User: How can an antibody cover a site where greasy side chains lie among charged ones, without burying polar groups unpaired? My target is sortase from Amedibacillus dolichus.

Target sequence: MNVILHWKKGDLFYIHVLDEIYAYKVDQIDIILPDEISLYLQTEADKDWITLMTCMPYGVNTHRLLVRGERTL

Starting antibody Fv: VH: QVQLVQSGAEVKKPGSSVKVSCKASGYPSIYFNIHWVRQAPGQGLEWIGVIRPLFDDIAYNQKFKGRATITADKSTSTAYMELSSLRSEDTAVYYCARTFVTTNPSQSLIYVWGQGTLVTVSS VL: QIQLTQSPSSLSASVGDRVTITCSASSSDYYVYWYQQKPGKAPKAWIYKNSILLSGVPSRFSGSGSGTDYTLTISSLQPEDFATYYCQQNDDYLWTFGGGTKVEIK

Predicted starting complex, target first:
Amino acid sequence: MNVILHWKKGDLFYIHVLDEIYAYKVDQIDIILPDEISLYLQTEADKDWITLMTCMPYGVNTHRLLVRGERTL
Amino acid sequence: QVQLVQSGAEVKKPGSSVKVSCKASGYPSIYFNIHWVRQAPGQGLEWIGVIRPLFDDIAYNQKFKGRATITADKSTSTAYMELSSLRSEDTAVYYCARTFVTTNPSQSLIYVWGQGTLVTVSS
Amino acid sequence: QIQLTQSPSSLSASVGDRVTITCSASSSDYYVYWYQQKPGKAPKAWIYKNSILLSGVPSRFSGSGSGTDYTLTISSLQPEDFATYYCQQNDDYLWTFGGGTKVEIK
């Protein structure tokens, strides 16, 4: 998984909101088609998720890479 | 859009093998998983197995382990399912189907199906 | 491995009727997916994760359920809804389909 994607489950990313920093731990990585985005960006109640999205593969952009993190304590 | 085009119908004798192909149009095969599902006449859907090219792995329904062989050719974006020691009960339409790549397998959805390949096993 | 039991195996109903199809899982904590299949055609994805309709699915369809019991409901049956409906789940890439429910229009 990580050879092409540069991400793996358990990786951390950080979101800065004003003077606060929130940490998120990657729990799901998906490669989807653009018309599937709405299916995969849904959230569950009581979950603080952030999903990072980019186009792939480079220069072709036929797919979307979704990296979902759950807020860590 | 991704389309899956399967090889044509086959008529086989008991004891022989069949190999069905499934070509993905326009996209590198490493960006999706290919499942094989069959449906005997008048019957329901039966999962055979999956190949995940990004992970270089294959999983089978235990019912077919030992008889089914799933492979893929990344250079041609084509997956194959071979079923050996054919019996009349193997007469079915064989489908390939695409799911997206996910690290959460419980969220797999078959979004794209091939057109199906009728395999008839007759004595 | 999870077993899915669909009920009924077939039904006949009139245009305009409310139709409910059930799918019971042998254990809980899984999402259920629904497919529609018309005769001679490949199945089509219909409902995602219990209740989310795929693009192009008429709003008369709905899905619900949790735990072990799931339903697909058609609020007002139309002639084009003649088909067989399958529920599906997976457990660590081990896929299971329900036996299907054939819906016939009188």
């Amino acid at each position: 998984m990580n050879v092409i994607l540069h991400w793996k489950k358990g990786d951390l990313f950080y979101i800065h909101v004003l003077d606060e920093i929130y940490a998120y731990k990657v729990d799901q990585i998906d490669i989807i088609l653009p018309d599937e985005i709405s299916l995969y960006l849904q959230t569950e109640a009581d979950k603080d998720w952030i999903t990072l999205m980019t186009c792939m593969p480079y220069g072709v952009n036929t797919h979307r890479l979704l990296v979902r993190g759950e807020r860590t304590l | 859009q991704v389309q899956l085009v399967q090889s044509g119908a086959e008529v086989k004798k008991p004891g022989s093998s069949v190999k069905v192909s499934c070509k993905a149009s326009g996209y590198p095969s490493i960006y999706f998983n290919i499942h094989w599902v069959r449906q005997a006449p008048g019957q329901g859907l039966e999962w055979i197995g999956v190949i995940r090219p990004l992970f270089d792995d294959i999983a089978y329904n235990q019912k077919f382990k030992g008889r089914a062989t799933i492979t893929a050719d990344k250079s041609t974006s084509t997956a194959y399912m071979e079923l050996s020691s054919l019996r009349s009960e193997d007469t079915a339409v064989y489908y390939c189907a695409r799911t997206f790549v996910t690290t959460n397998p419980s969220q797999s959805l078959i979004y794209v199906w091939g057109q199906g390949t009728l395999v008839t096993v007759s004595s | 491995q999870i077993q899915l039991t669909q009920s009924p195996s077939s039904l006949s109903a009139s245009v305009g009727d409310r139709v409910t199809i059930t799918c019971s899982a042998s254990s809980s904590d899984y999402y259920v997916y629904w497919y529609q299949q018309k005769p001679g055609k490949a199945p089509k994805a219909w409902i995602y994760k219990n209740s989310i309709l795929l693009s192009g699915v008429p709003s008369r369809f709905s899905g619900s359920g949790s735990g072990t019991d799931y339903t697909l409901t058609i609020s007002s049956l139309q002639p084009e809804d003649f088909a067989t409906y399958y529920c599906q789940q997976n457990d660590d890439y081990l896929w299971t389909f329900g036996g299907g429910t054939k819906v016939e229009i009188k």

Reply: It has to match the shape while replacing the hydrogen bonds those groups make with water. The structures and binding effects here, however plausible, are predictions and not measurements. Numbering runs sequentially along each chain, not by an antibody scheme, and each round is compared with the parent, the best design so far.

User: The first round pairs heavy-chain F55R and F100L. Phe55 rests on target Met1, and Phe100 on target Ile32 and Tyr40. Would you expect this to destabilise the complex?

Reply: Yes, it is likely to be greatly destabilised, so the parent stays. No reliable pose emerges. Leucine may fill the ring's space poorly, but either substitution could be responsible.

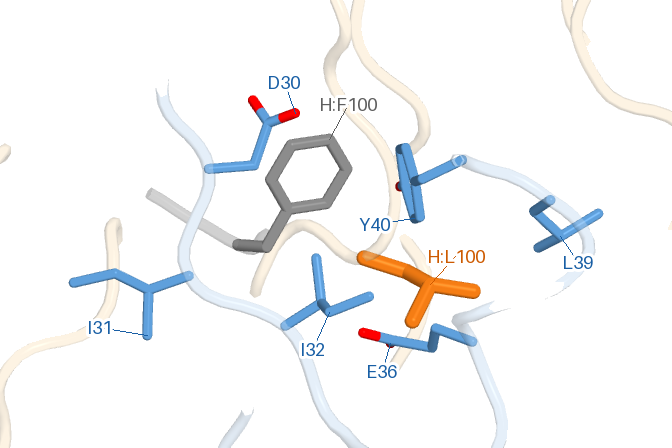
Heavy-chain F100L laid onto the parent's pose, with the old side chain gray, the new one orange, and target residues including Ile32 and Tyr40 blue. These views use one predicted model apiece and draw its polar contacts as dashes; the text goes by what most predictions agree on, which may be fewer bonds.

User: Next, heavy-chain F55R comes with R98N. Arg98 lies against target Leu33 and forms a salt bridge with target Glu36. Does this variant lose affinity?

Reply: Yes, predicted affinity falls. Its placement is uncertain, but short, neutral asparagine cannot preserve a salt bridge, which may contribute.

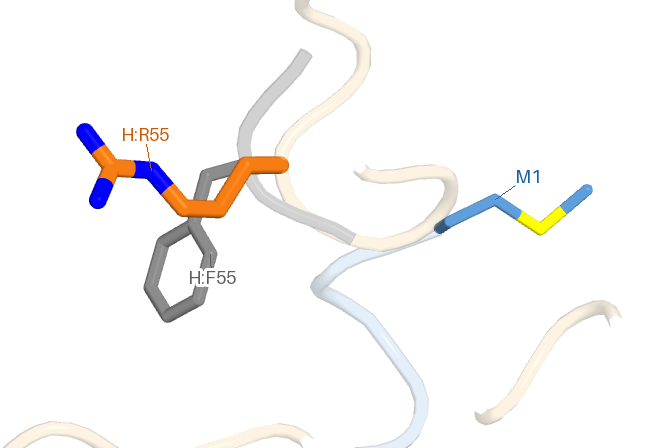
Heavy-chain F55R beside target Met1.

User: Heavy-chain Tyr111 leans on target Glu36. In brief, what is the expected effect of Y111R?

Reply: It is expected to diminish binding. Arginine near a glutamate sounds attractive, but there is no dependable pose to show a pairing or explain the loss.

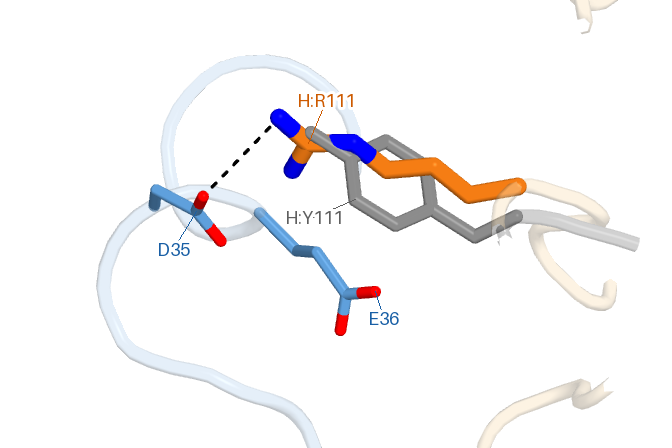
Heavy-chain Y111R near target Asp35 and Glu36.

User: Heavy-chain Thr103 touches target Lys9 and Ile29, hydrogen-bonding to the latter's backbone through its own backbone and hydroxyl. Light-chain Trp95 has no lasting target contact. Do heavy-chain T103S and light-chain W95Y improve binding?

Reply: No, predicted binding is worse, and the geometry is unresolved. Serine keeps the hydroxyl but lacks the methyl group that may position it, though the light-chain change could also matter.

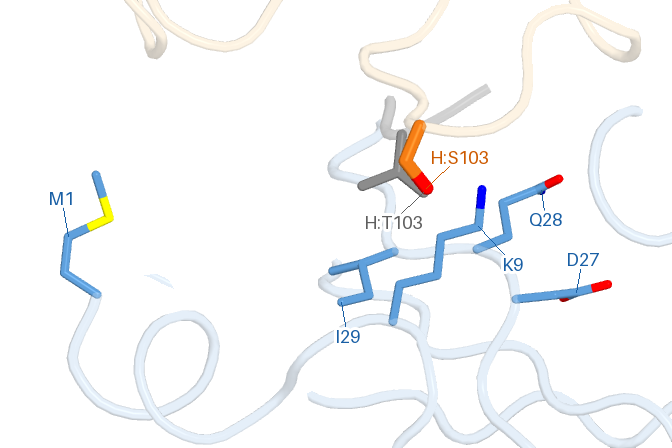
Heavy-chain T103S with target Lys9, Gln28 and Ile29.

User: Heavy-chain Tyr31 nestles against target Ile31, Met56, Pro57 and His63, while heavy-chain Asn104 touches and hydrogen-bonds to target Gln28. Is Y31M with N104Q likely to be harmful?

Reply: Yes, likely harmful. The new contacts are unknown, but methionine lacks the broad ring, and glutamine may overreach the hydrogen bond.

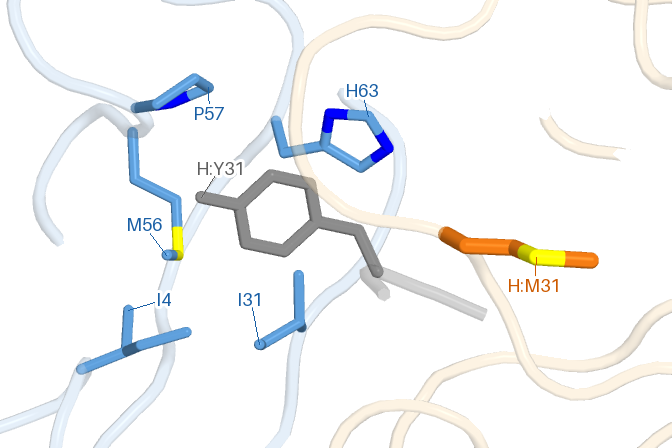
Heavy-chain Y31M laid onto the parent's pose, with target Ile31, Met56, Pro57 and His63.

User: Heavy-chain Tyr27 contacts target Thr62, and heavy-chain Arg98 meets target Leu33 and Glu36. Rate Y27R with R98G.

Reply: Very harmful, most likely, with no trustworthy pose. As with asparagine, glycine at 98 forfeits the salt bridge, and here an aromatic contact may go too.

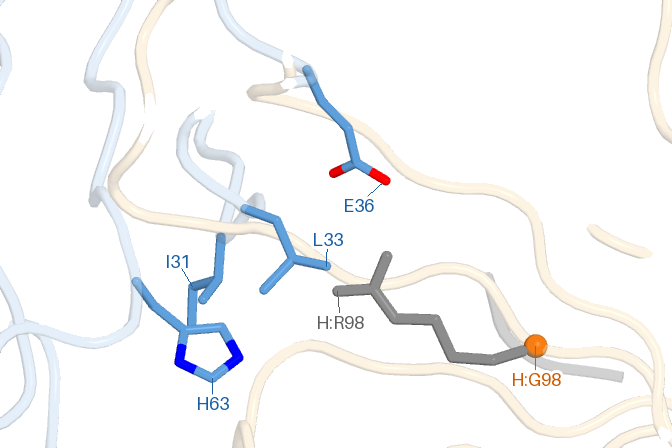
Heavy-chain R98G laid onto the parent's pose, near target Leu33 and Glu36.

User: Heavy-chain Thr102 hydrogen-bonds to target Asp30, and its neighbour Thr103 holds target Ile29. Would T102E with T103I destabilise the complex?

Reply: Yes, severe destabilisation is predicted. Without a clear structure, I can only infer that glutamate repels Asp30 or that the hydroxyl at 103 is missed.

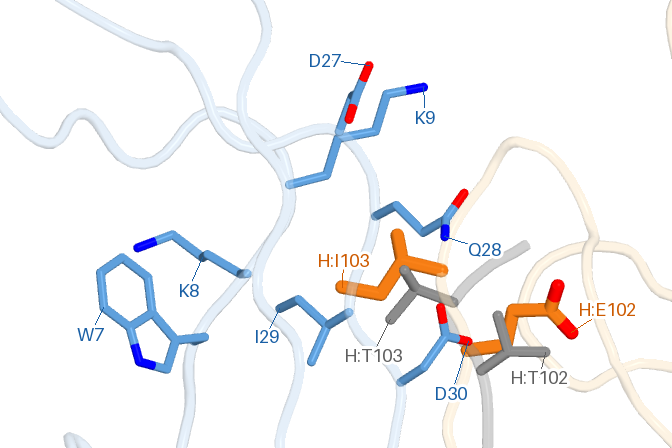
Heavy-chain T102E and T103I with target Lys9, Ile29 and Asp30.

User: Heavy-chain Y111F removes the hydroxyl from the ring beside target Glu36. Is affinity lost?

Reply: Yes, modelled affinity drops. The hydroxyl may help when this position is aromatic, but the variant has no settled pose to show how.

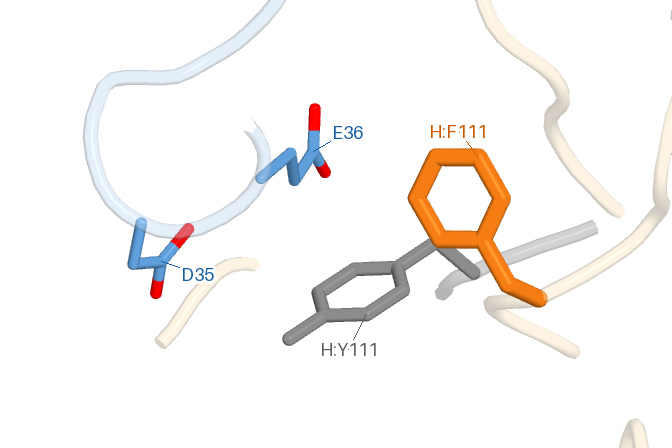
Heavy-chain Y111F beside target Asp35 and Glu36.

User: What should I expect from heavy-chain T103D with Y111W, replacing the threonine on target Ile29 and the tyrosine on target Glu36?

Reply: Binding is expected to diminish, so the starting design remains the parent. Placement is again doubtful. Charged aspartate cannot donate threonine's side-chain hydrogen bond, and tryptophan may be too bulky.

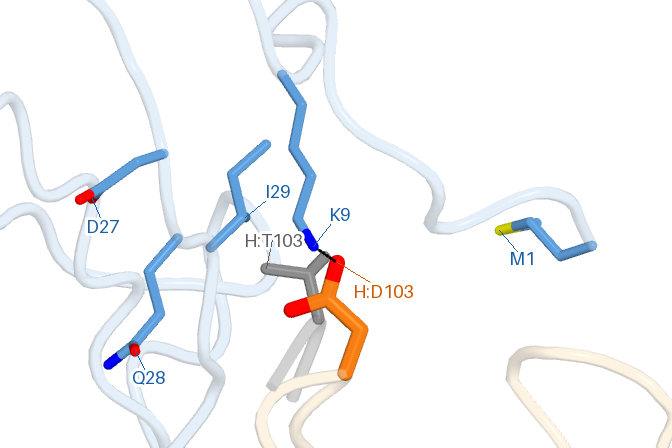
Heavy-chain T103D with target Lys9, Asp27 and Ile29.

User: Heavy-chain Phe32 makes no consistent target contact, while heavy-chain Tyr111 lies on target Glu36. Quick question: does F32E with Y111V bind better?

Reply: Yes, predicted binding rises greatly, and this becomes the parent. Glu32 hydrogen-bonds to target His63, while Val111 has no steady partner. Heavy-chain Gln1 now also presses against target Asp35, and heavy-chain Ile110 against target Leu39. The new bond may help, or valine may let the loop settle differently; their shares cannot be separated.

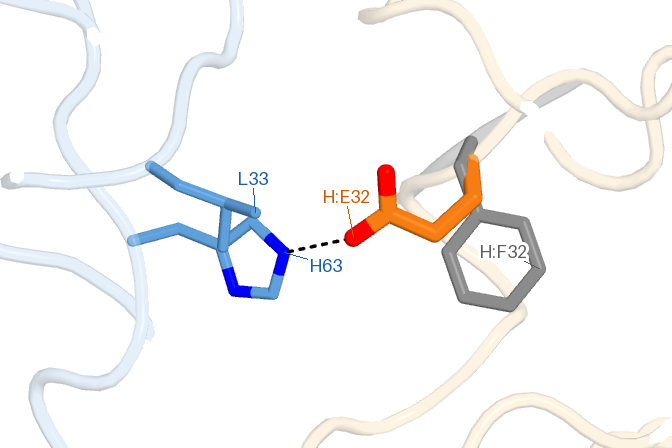
Heavy-chain F32E with target Leu33 and His63.

User: In this parent, heavy-chain Phe100 touches target Asp30, Ile32 and Tyr40. Is F100H likely to be harmful?

Reply: No, likely beneficial, and it is carried forward. His100 stays against Asp30 and Ile32 and adds a hydrogen bond to Asp30, although its Tyr40 contact and heavy-chain Gln1's packing on target Asp35 lapse. A compact polar ring probably suits this partly acidic, partly greasy patch.

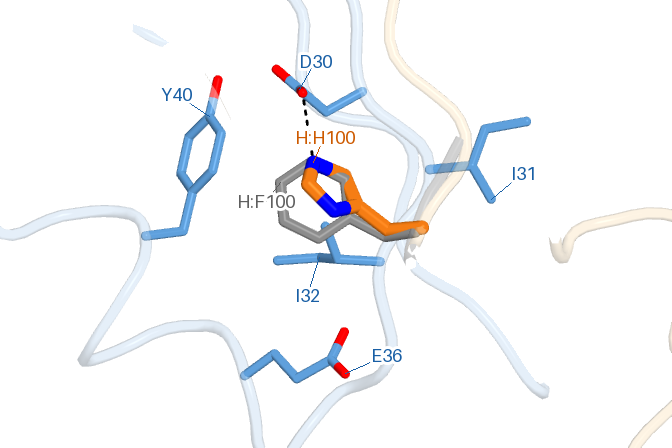
Heavy-chain F100H with target Asp30, Ile32 and Tyr40.

User: Heavy-chain Thr103 now touches target Met1, Asn2 and Ile4 as well as Lys9 and Ile29. Light-chain Ile52 grazes target Leu39 and Gln42. Rate heavy-chain T103Y with light-chain I52V.

Reply: Strongly harmful, most likely. No convincing arrangement is found. Crowding by tyrosine seems a likelier cause than trimming a marginal isoleucine, though neither is tested alone.

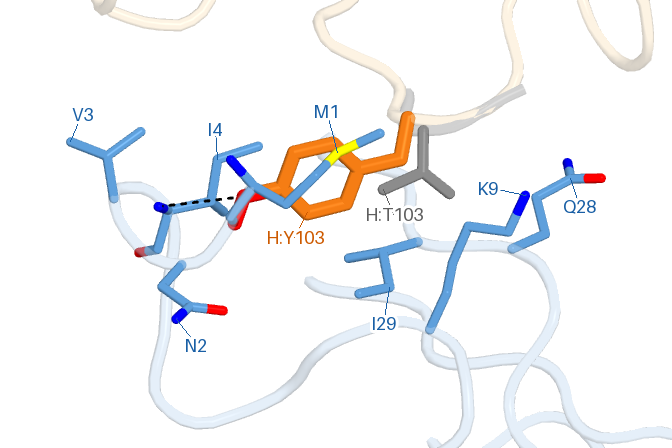
Heavy-chain T103Y among target Met1, Asn2, Ile4, Lys9 and Ile29.

User: Heavy-chain Phe55 covers target Met1 and Ile4, and heavy-chain Ser108 skims target Gln28 and Asp30. Would you expect F55Q with S108T to destabilise the complex?

Reply: No, it is likely stabilised, and both substitutions join the parent. Gln55 keeps the Met1 contact, and Thr108 brushes target Tyr40. Heavy-chain His100 and light-chain Tyr48 both gain contact with Tyr40, so the benefit may come from a closer fit around that ring.

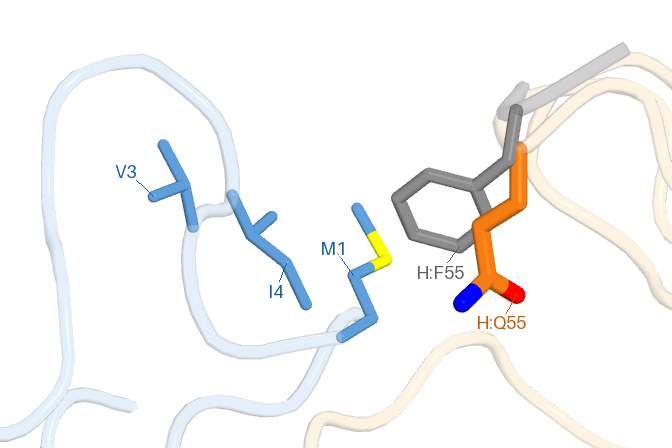
Heavy-chain F55Q with target Met1, Val3 and Ile4.

User: Heavy-chain Arg52 has no regular target partner, while light-chain Tyr48 lies against target Leu39 and Tyr40. Does heavy-chain R52W with light-chain Y48I lose affinity?

Reply: Yes, computed affinity declines. Trp52 reaches target Met1, but Ile48 disengages, and heavy-chain Glu32 loses its bond to target His63. New contacts from heavy-chain Leu109 and Ile110 to the target's helical residues apparently fail to compensate.

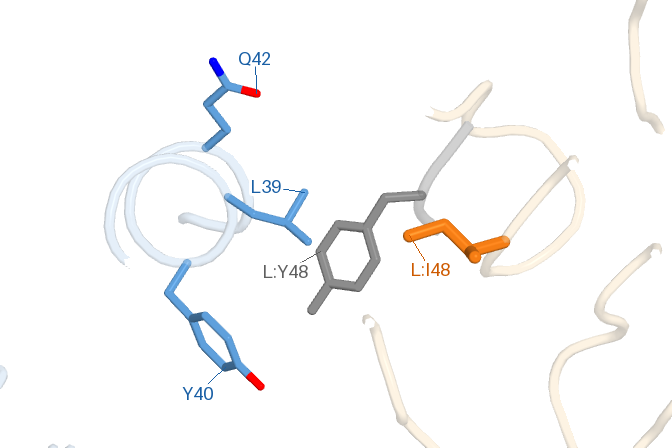
Light-chain Y48I with target Leu39, Tyr40 and Gln42.

User: Heavy-chain R52M and T103Q replace that same arginine and the threonine contacting target Asn2, Ile4, Lys9 and Ile29. What is the expected effect?

Reply: Binding is expected to fall sharply. Met52 finds no partner. Gln103 keeps the backbone pairing and packing with Ile29 but loses the side-chain hydrogen bond and its other contacts. Heavy-chain His100 and Val101 also lose packing, though heavy-chain Asn104 gains a bond to the backbone of target Asp27. Glutamine is probably too long for threonine's niche.

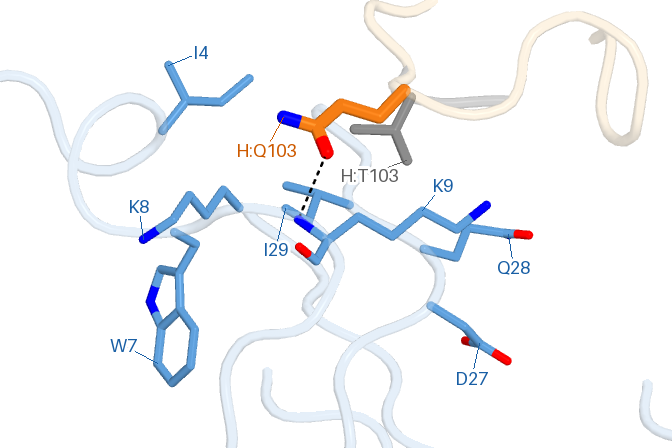
Heavy-chain T103Q with target Ile4, Lys9 and Ile29.

User: Heavy-chain His100 hydrogen-bonds to target Asp30 and also touches target Ile31, Ile32 and Tyr40. Does H100R make binding better?

Reply: No, it is predicted to bind far worse. Arg100 lies along target Ile31, Ile32 and Leu33 and forms a salt bridge with Glu36, abandoning Asp30 and Tyr40. Heavy-chain Glu32, Arg98 and Thr103 lose target His63, Leu33 and Ile4 respectively. The long side chain seems to disturb more than its salt bridge repays.

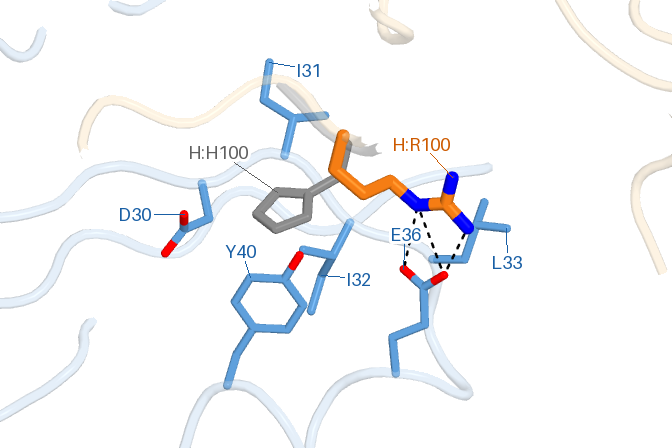
Heavy-chain H100R with target Asp30, Leu33, Glu36 and Tyr40.

User: Is heavy-chain R52I, replacing only the unengaged arginine, likely to be harmful?

Reply: No, likely neutral, and the parent is kept. Ile52 just reaches target Met1, while light-chain Tyr48 loses target Tyr40. This suggests the arginine contributes little, and that the earlier losses owe more to the accompanying substitutions.

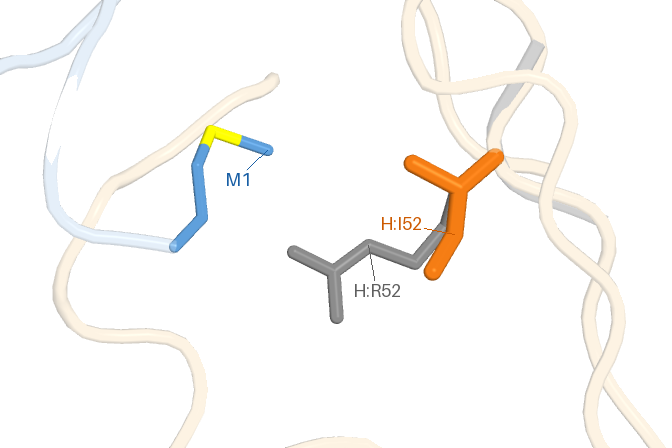
Heavy-chain R52I near target Met1.

User: Heavy-chain Val111 has no persistent target contact, and light-chain Leu54 rests on target Leu39. Rate heavy-chain V111L with light-chain L54Y.

Reply: Harmful, most likely. Neither new residue holds the target. Heavy-chain Leu54, Asn104 and Leu109 gain contacts, but heavy-chain His100, Val101 and Thr103 lose some. Losing the light-chain leucine's fit against Leu39 may shift the interface, though V111L could contribute.

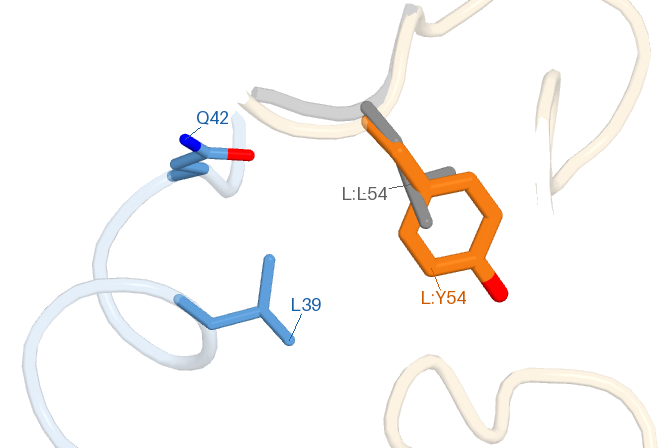
Light-chain L54Y with the parent laid onto the new pose, beside target Leu39 and Gln42.

User: Which design is best overall?

Reply: The one carrying heavy-chain F32E, F55Q, F100H, S108T and Y111V. It is predicted to bind far better than the start, with a confidently modelled interface.

Its sequence: VH: QVQLVQSGAEVKKPGSSVKVSCKASGYPSIYENIHWVRQAPGQGLEWIGVIRPLQDDIAYNQKFKGRATITADKSTSTAYMELSSLRSEDTAVYYCARTHVTTNPSQTLIVVWGQGTLVTVSS VL: QIQLTQSPSSLSASVGDRVTITCSASSSDYYVYWYQQKPGKAPKAWIYKNSILLSGVPSRFSGSGSGTDYTLTISSLQPEDFATYYCQQNDDYLWTFGGGTKVEIK

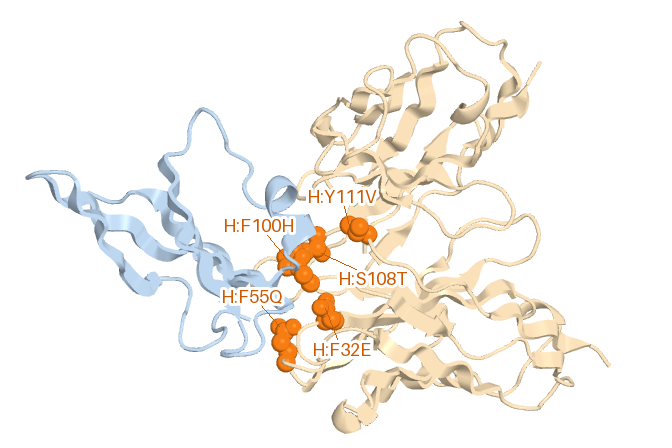
The whole final complex, with the target pale blue, the binder pale orange, and side chains that differ from the start as orange spheres.

User: What does this target want from a binder?

Reply: The predictions favor a heavy-chain loop paired with the target's strand, with Val101 and Thr103 bonding backbone to backbone with target Ile31 and Ile29. Compact polar side chains suit that loop: His100 and Thr102 for target Asp30, Asn104 for target Gln28, and Thr103 for the Ile29 backbone. Every replacement of Thr103 fares worse, although each comes with another substitution.

Around the loop, they favor heavy-chain Tyr31 spread over target Met56 and Pro57, Tyr27 against target Thr62, positive Arg98 facing target Glu36, and Glu32 bonding to target His63, the last introduced together with Val111. On the light chain, aromatic Tyr48 and aliphatic Leu54 cover the helical patch around target Leu39.

They disfavor arginine at heavy-chain 100, and variants that put bulk or acid in place of the loop's threonines, remove Arg98 or give up the light-chain packing. Extra contacts are not expected to help when they displace these central ones.